Scientist: The nanobody covers a surface of helix and strand on its target, where oily side chains, many of them methionines, sit beside charged ones. The target is a GYD domain-containing protein from a Deltaproteobacteria bacterium. Structures and outcomes alike are computed: each verdict on binding comes from a model's prediction of the interface, and none from a measurement. Positions count straight along each chain shown, not by an antibody numbering scheme.

Target sequence: MIQINNAKLLKGYDHWKNEFEKESNIQMRERAGIKVLAYGWNEERERMYSVVEIESPESVKQVLMSPEGMQAIQDAGVDMTSMEMIPLT

Starting nanobody: QVQLAETGGGLVQPGGARTLSCAASESPYSTVSMGWYRQAPGKPRELVAEIILKNTINYGDSLKGRFTISRDNAANTVNLQMNNLAPEDTALYYCNAHYWRSRGVVEYWGQGTQVTVSS

Backbone model:
Amino acid sequence: MIQINNAKLLKGYDHWKNEFEKESNIQMRERAGIKVLAYGWNEERERMYSVVEIESPESVKQVLMSPEGMQAIQDAGVDMTSMEMIPLT
Amino acid sequence: QVQLAETGGGLVQPGGARTLSCAASESPYSTVSMGWYRQAPGKPRELVAEIILKNTINYGDSLKGRFTISRDNAANTVNLQMNNLAPEDTALYYCNAHYWRSRGVVEYWGQGTQVTVSS
Repeated sequence: MIQINNAKLLKGYDHWKNEFEKESNIQMRERAGIKVLAYGWNEERERMYSVVEIESPESVKQVLMSPEGMQAIQDAGVDMTSMEMIPLT
Repeated sequence: QVQLAETGGGLVQPGGARTLSCAASESPYSTVSMGWYRQAPGKPRELVAEIILKNTINYGDSLKGRFTISRDNAANTVNLQMNNLAPEDTALYYCNAHYWRSRGVVEYWGQGTQVTVSS
């Protein structure tokens, strides 16, 4: 399934982008079955946007609940309370 | 602090139907998952049905086809329609949710609502 994610960032976009592009985070997303199609910053809304294809929602759930996944989200500075996930059909 | 309130439990005849409702005190649009678990006396808690990442439904192994989960985002509720109930479905049914928080994912449980299927 394809999904648009967007969220506020607590540590700024450049910090988030550096974390997002780390090899360890790329590998974590690959193990979870997440394919990143696009990502960027929306200046007017002050939000990060990403477009992802999800192969296994159950595997994504387990990664996000794992200590490693929770740490990666925290290190990237994503404000998870602001996060919106918009499925595309 | 999210509060999850279950309703709809009670006594039902074999072959009967019931709808359980879980009202969340916060919008479920911030959830990783939301759904239902059950625990029969002397048995481990088991998944009944859940909604993952807004629109993916996962049913417990033997429950697909008899049970249907749905979500009403405007009402902040997750509903479980149970059909063709049997004595084996007697259990305490719990609402469960995993919410996104600024420091990670947090799990919440309801108090549970008893469903009893009797002869």

What does the starting design hold on to?

Colleague: Mostly a target helix carrying P57, K61 and M65. In the binder's CDR2, E50 forms a salt bridge with target K61, I52 rests against P57 and K61, and T56 also meets P57. S33 in CDR1 leans on K61 too. L53 in CDR2 covers M85 on a target strand, while H98 and W100 in CDR3 reach M65 and M80. That is the first working design.

Scientist: Take a variant with two swaps: Y to F at position 29 in CDR1, and I to L at position 52 in CDR2. How does it fare?

Colleague: It is disfavored by the calculation, so the working design stays. Y29 has only a faint contact with target T81, while I52 lies against P57 and K61. The model finds no reliable placement for the variant, so its new contacts can't be read. Leucine is as oily as isoleucine, so if position 52 matters here, side-chain shape may be the issue. The pair doesn't separate the two swaps.

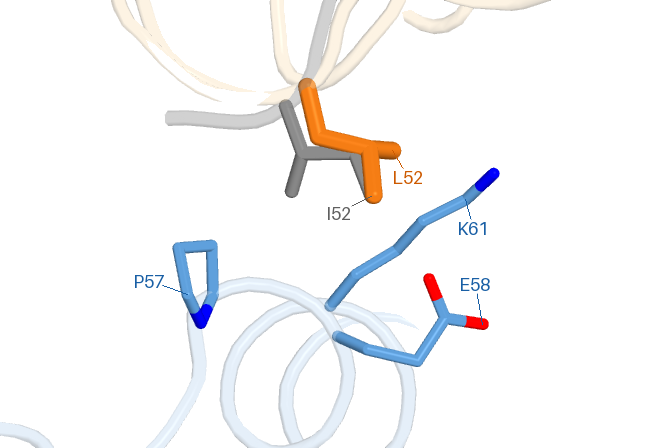
Close-up of I to L at position 52, with the old side chain gray, the new one orange and target residues P57, E58 and K61 blue. Here and below, any dashes link polar atoms that lie close in one sampled model; the text follows the consensus of the predictions, so the two can differ.

Scientist: Next, three swaps together: I to R at position 52 and N to E at position 55, both in CDR2, plus W to I at position 100 in CDR3.

Colleague: That variant is predicted to be harmful. I52 touches P57 and K61, W100 covers M80, and N55 has no lasting contact with the target. The new interface isn't resolved with any confidence. One plausible problem is charge, since R52 would bring a positive group towards the target's positive K61. Still, the loss belongs to all three swaps jointly.

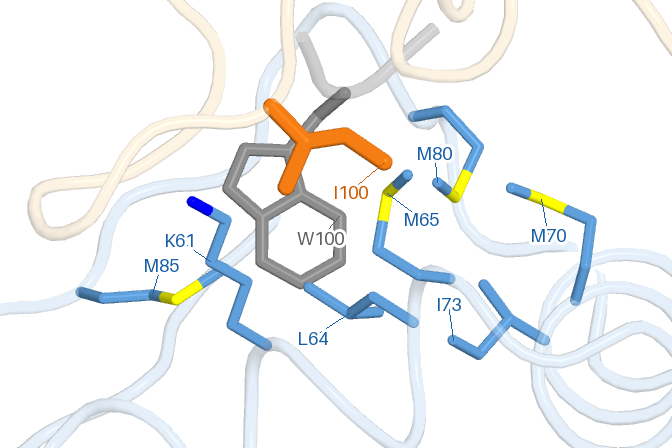
Close-up of W to I at position 100, with target residues including L64, M65, M70 and M80.

Scientist: And a single swap, V to F at position 105, late in CDR3?

Colleague: The calculation disfavors it, and here the loss belongs to one swap. V105 lightly brushes the target's L64, M65 and M70. Phenylalanine is oily as well, so polarity isn't the difference; its much larger ring may simply not fit. That stays an inference, because the model gives no dependable pose for F105.

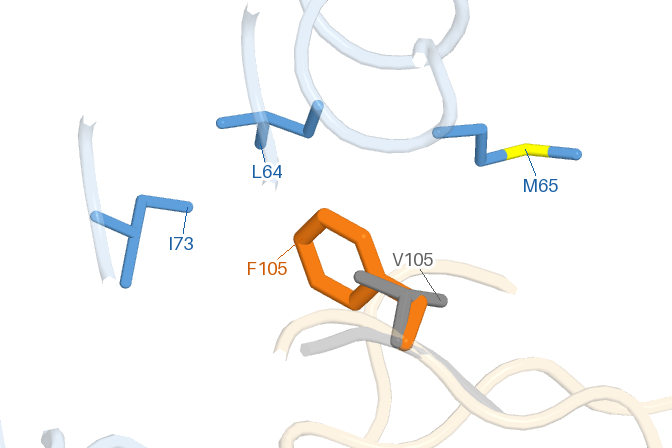
Close-up of V to F at position 105, the variant laid onto the earlier design's pose, with target residues L64, M65 and I73.

Scientist: Position 52 again, alone this time: I to Q. What happens?

Colleague: It is predicted to be harmful. I52 sits against P57 and the side chain of K61 on the target helix. Glutamine is polar, and probably a poorer partner for that oily contact with proline. The variant's own contacts remain uncertain, but no second swap shares the blame.

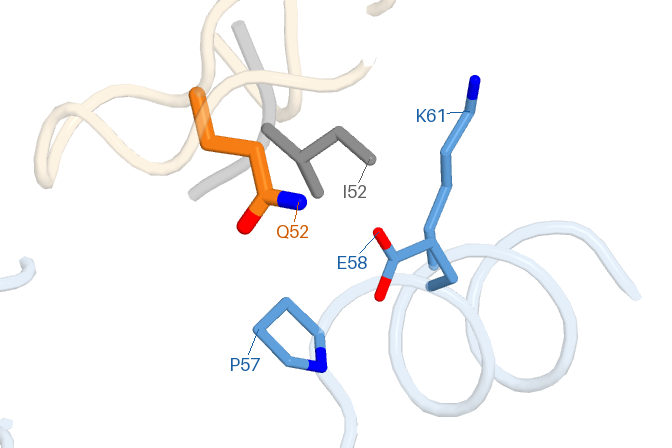
Close-up of I to Q at position 52, the variant laid onto the earlier design's pose, with target residues P57, E58 and K61.

Scientist: What about L to F at position 53 together with N to K at position 58, both in CDR2?

Colleague: This variant is disfavored. L53 covers M85 on the target strand, and N58 has a slight contact with E58 on the helix. A lysine near the target's acidic E58 looks reasonable on charge, so the old contacts don't explain the loss. The bulk of F53 is one possible cause, but the model can't place the variant well enough to tell.

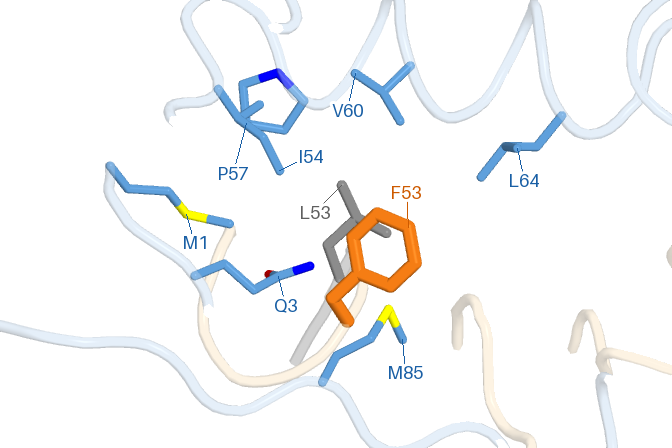
Close-up of L to F at position 53, the variant laid onto the earlier design's pose, with target residues including M1, Q3, P57 and M85.

Scientist: Now S to D at position 33 in CDR1, K to W at position 54 in CDR2 and W to Y at position 100 in CDR3.

Colleague: Predicted to be harmful, as a set. S33 lies against K61, W100 against M80, and K54 has no stable contact. An acid beside K61 seems compatible on charge, so that swap isn't an obvious culprit. Tyrosine keeps an aromatic ring but offers less surface than tryptophan, which may weaken the cover over M80. With no trustworthy new pose, the cause stays open.

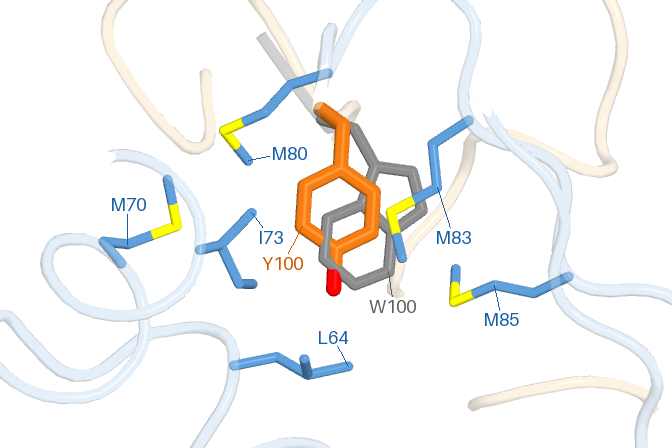
Close-up of W to Y at position 100, with target residues including L64, M70, I73 and M80.

Scientist: Suppose I to L at position 52 is paired with V to T at position 105 instead.

Colleague: The calculation disfavors that pairing too. I52 has its contacts with P57 and K61, and V105 its faint ones with L64, M65 and M70. The variant's placement is again unsettled. A shape mismatch at position 52 would fit, but T105 also changes an oily side chain to a more polar one, so neither swap can be singled out.

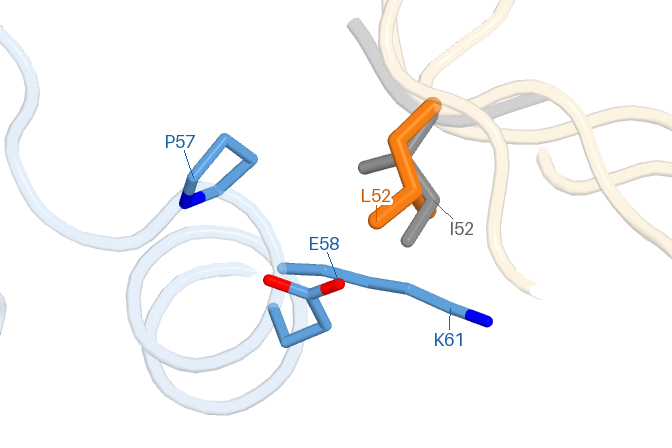
Close-up of I to L at position 52, the variant laid onto the earlier design's pose, with target residues P57, E58 and K61.

Scientist: Next, L to V at position 53 in CDR2 with H to N at position 98 in CDR3.

Colleague: This one is favored by the calculation and becomes the working design. L53 meets only M85, whereas V53 lies along M83, E84 and M85. N98 keeps the contact with M65 that H98 had. Elsewhere in the binder, V32 now reaches M65, Y37 hydrogen-bonds to K61 and T56 to Q3. The smaller valine may let CDR2 sit closer to the strand, but the two swaps share the credit.

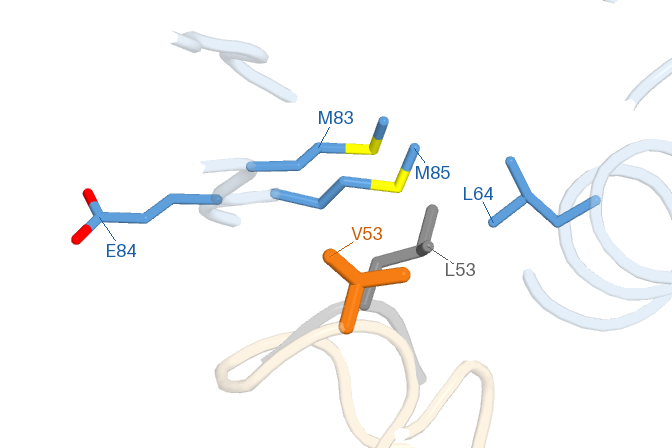
Close-up of L to V at position 53, the old binder laid onto the new pose, with target residues L64, M83, E84 and M85.

Scientist: With V53 and N98 in place, what does Y to K at position 29 in CDR1 do?

Colleague: It is predicted to be harmless, neither better nor worse, and it isn't carried forward. Neither Y29 nor K29 has a lasting contact with the target, which probably explains the indifference. Around it, W100 gains contact with L64 while Y37 loses its hydrogen bond to K61.

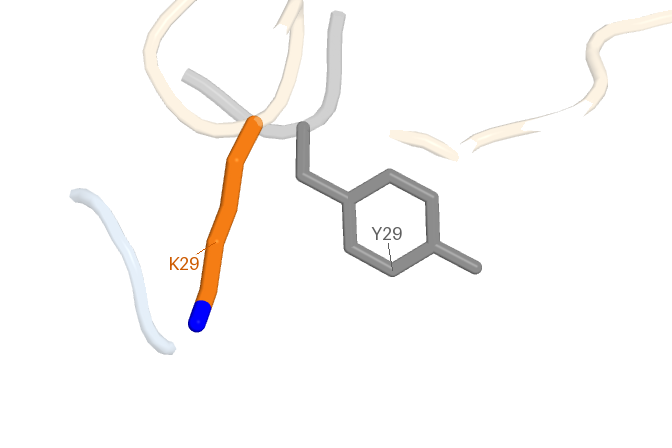
Close-up of Y to K at position 29, where no target residue is close enough to be drawn.

Scientist: Then three CDR2 swaps at once: E to D at position 50, K to Q at position 54 and N to F at position 55.

Colleague: The combination is predicted to be helpful, and all three swaps enter the working design. D50 keeps the salt bridge with K61. Q54 hydrogen-bonds to the backbone of M83, where K54 reached the backbones of both T81 and M83. The clearest gain is at position 55: N55 only grazes the strand, while F55 lies firmly against E84, M85 and I86. V53 also gains a backbone-to-backbone hydrogen bond with M85. A large aromatic ring likely suits the oily M85 and I86, though no swap is tested alone here.

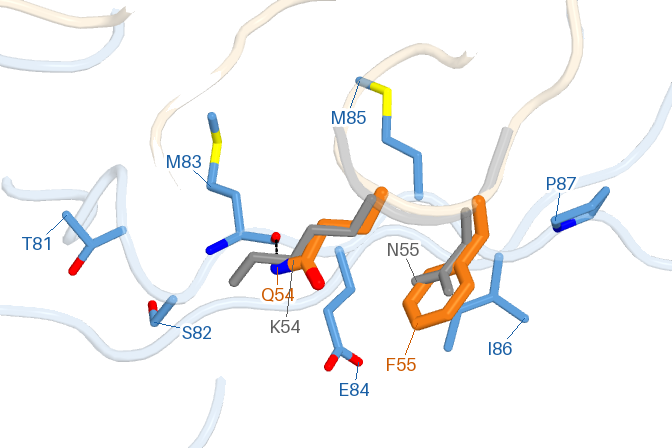
Close-up of N to F at position 55 and K to Q at position 54, with target residues including M83, E84, M85 and I86.

Scientist: Does V to T at position 105, by itself, change anything now?

Colleague: Hardly; the variant comes out level with the working design, which keeps V105. The valine rests on M65 and M70, and T105 touches L64, M65 and M70 only lightly. Q54 picks up contact with E84. Threonine is close to valine in size, which may be why the looser contact costs so little.

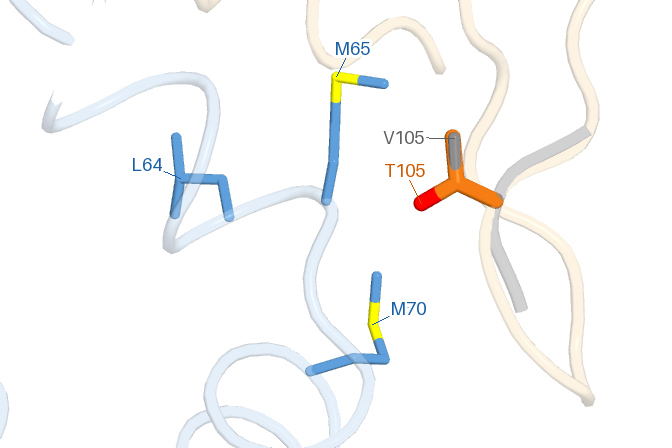
Close-up of V to T at position 105, with target residues L64, M65 and M70.

Scientist: Consider V to G at position 53 in CDR2, with R to Y at position 101 and G to R at position 104, both in CDR3.

Colleague: That is disfavored. V53 lies along M83, E84 and M85 and shares a backbone hydrogen bond with M85; G53 retains just a trace of contact with M85. T56 also loses its hydrogen bond to the backbone of M85, and W100 its contact with M83. R101 gives up a faint touch on M70, and position 104 keeps one. Glycine has no side chain to cover the strand, a likely part of the loss, but the three swaps aren't separated.

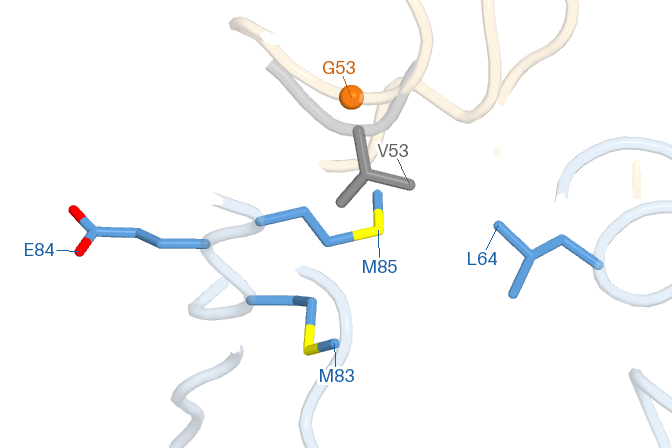
Close-up of V to G at position 53, with target residues L64, M83, E84 and M85.

Scientist: How about T to W at position 56 in CDR2 plus W to L at position 100 in CDR3?

Colleague: Strongly disfavored, a large drop. T56 hydrogen-bonds to Q3 and to the backbone of M85, and also touches P57. W100 covers L64, M70, M80 and M83. Tryptophan at 56 is far bulkier and lacks threonine's hydroxyl, while leucine at 100 gives up the aromatic surface. Either could hurt, and the model offers no reliable pose to decide between them.

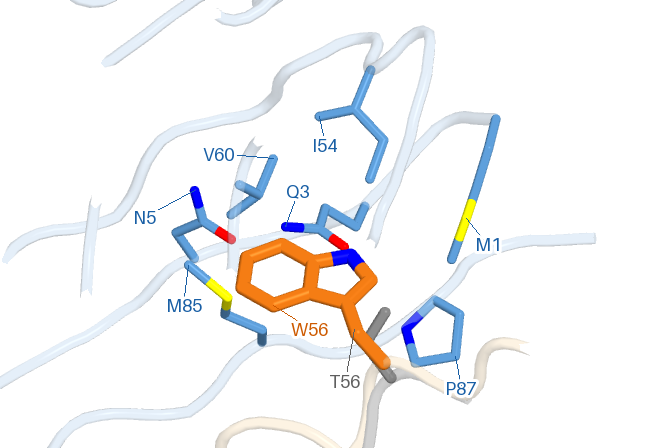
Close-up of T to W at position 56, the variant laid onto the earlier design's pose, with target residues including M1, Q3, M85 and P87.

Scientist: And N to D at position 58 in CDR2 with V to F at position 105 in CDR3?

Colleague: The prediction is again strongly harmful. N58 touches P57 and hydrogen-bonds to E58, and V105 rests on M65 and M70. D58 would put an acid near the target's own acid, a probable source of repulsion, while F105 adds bulk. The variant's contacts can't be read, so the blame is shared.

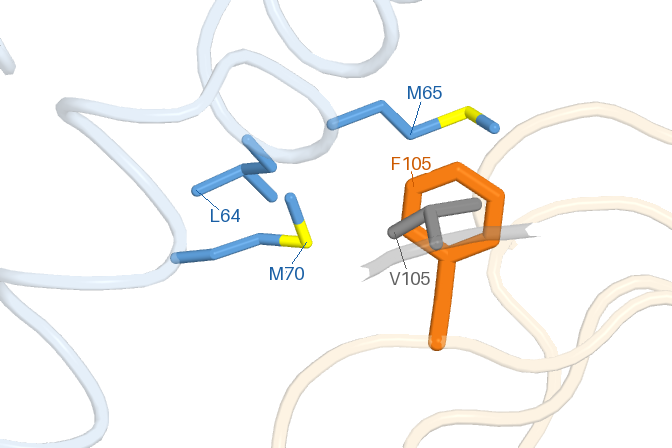
Close-up of V to F at position 105, with target residues L64, M65 and M70.

Scientist: Now one swap, Q to K at position 54 in CDR2, which puts back the starting residue.

Colleague: It is favored by the calculation, and K54 joins the working design. Q54 hydrogen-bonds to the backbone of M83 alone; K54 does so to the backbones of T81 and M83, and lies against M83 as well. Lysine's longer side chain plausibly allows the extra reach. D50 now sits near the like-charged E58, a possible cost that doesn't cancel the gain.

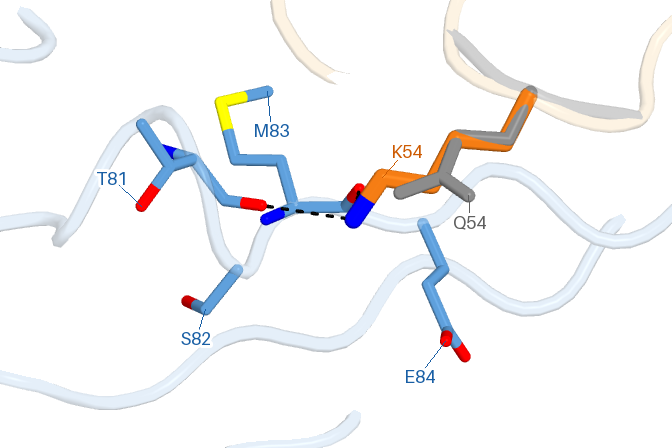
Close-up of Q to K at position 54, with target residues T81, S82, M83 and E84.

Scientist: On that design, what do N to D at position 58 and G to N at position 104 do?

Colleague: They are strongly disfavored together. N58 touches P57 and hydrogen-bonds to E58, whereas D58 is left with its negative charge close to that of E58. Repulsion there is the likeliest reason. Position 104 has the same faint contact with M70 before and after, so it offers no explanation, though its share isn't tested separately.

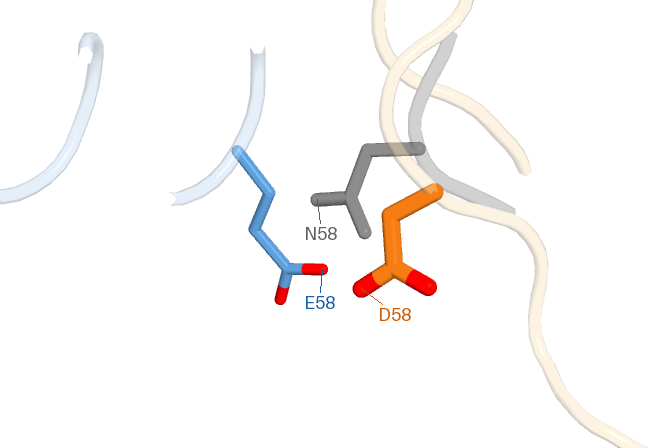
Close-up of N to D at position 58, the old binder laid onto the new pose, with target residue E58.

Scientist: So which design stands as the best overall?

Colleague: The one with K54 restored. It differs from the start by D50, V53, F55 and N98, and is predicted to be far better, with a confidently modelled interface.

Final nanobody: QVQLAETGGGLVQPGGARTLSCAASESPYSTVSMGWYRQAPGKPRELVADIIVKFTINYGDSLKGRFTISRDNAANTVNLQMNNLAPEDTALYYCNANYWRSRGVVEYWGQGTQVTVSS

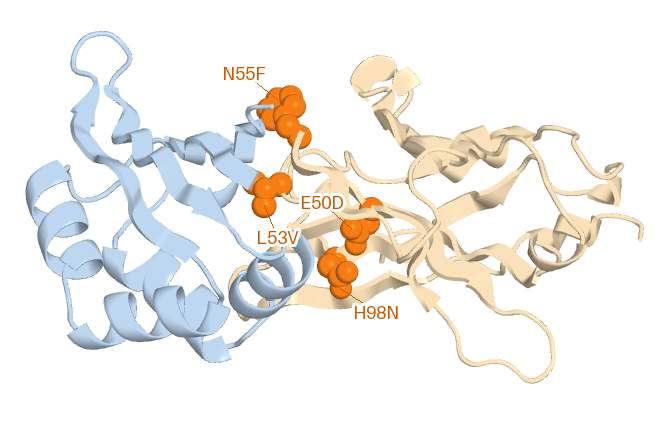
The whole final complex, target pale blue and binder pale orange, with the side chains that differ from the start as orange spheres.

Scientist: What, then, does this target want from a binder?

Colleague: Around K61 on the helix, the predictions favor an acid at position 50 and isoleucine at 52. Glutamine at 52 loses by itself, and leucine and arginine lose in company. At 58, next to the target's E58, they favor neutral asparagine; aspartate appears only in heavily losing pairs, and lysine in a losing one.

Along the strand and the loop before it, they favor a small oily valine at 53, lysine at 54, an aromatic at 55 and threonine at 56. Only the lysine is backed by a swap made alone. Leucine at 53 gives way to valine in a winning pair, while phenylalanine and glycine there lose in combinations.

Over the oily patch of L64, M65, M70, I73 and M80, they favor tryptophan at 100; isoleucine, tyrosine and leucine all lose there, each time with partners. Position 105 wants something compact: valine or, in the improved design, threonine, but not phenylalanine. Asparagine at 98 keeps the contact with M65.

The things to avoid, as far as the predictions go, are an extra acid facing E58, a polar side chain at 52 and bulk at 105.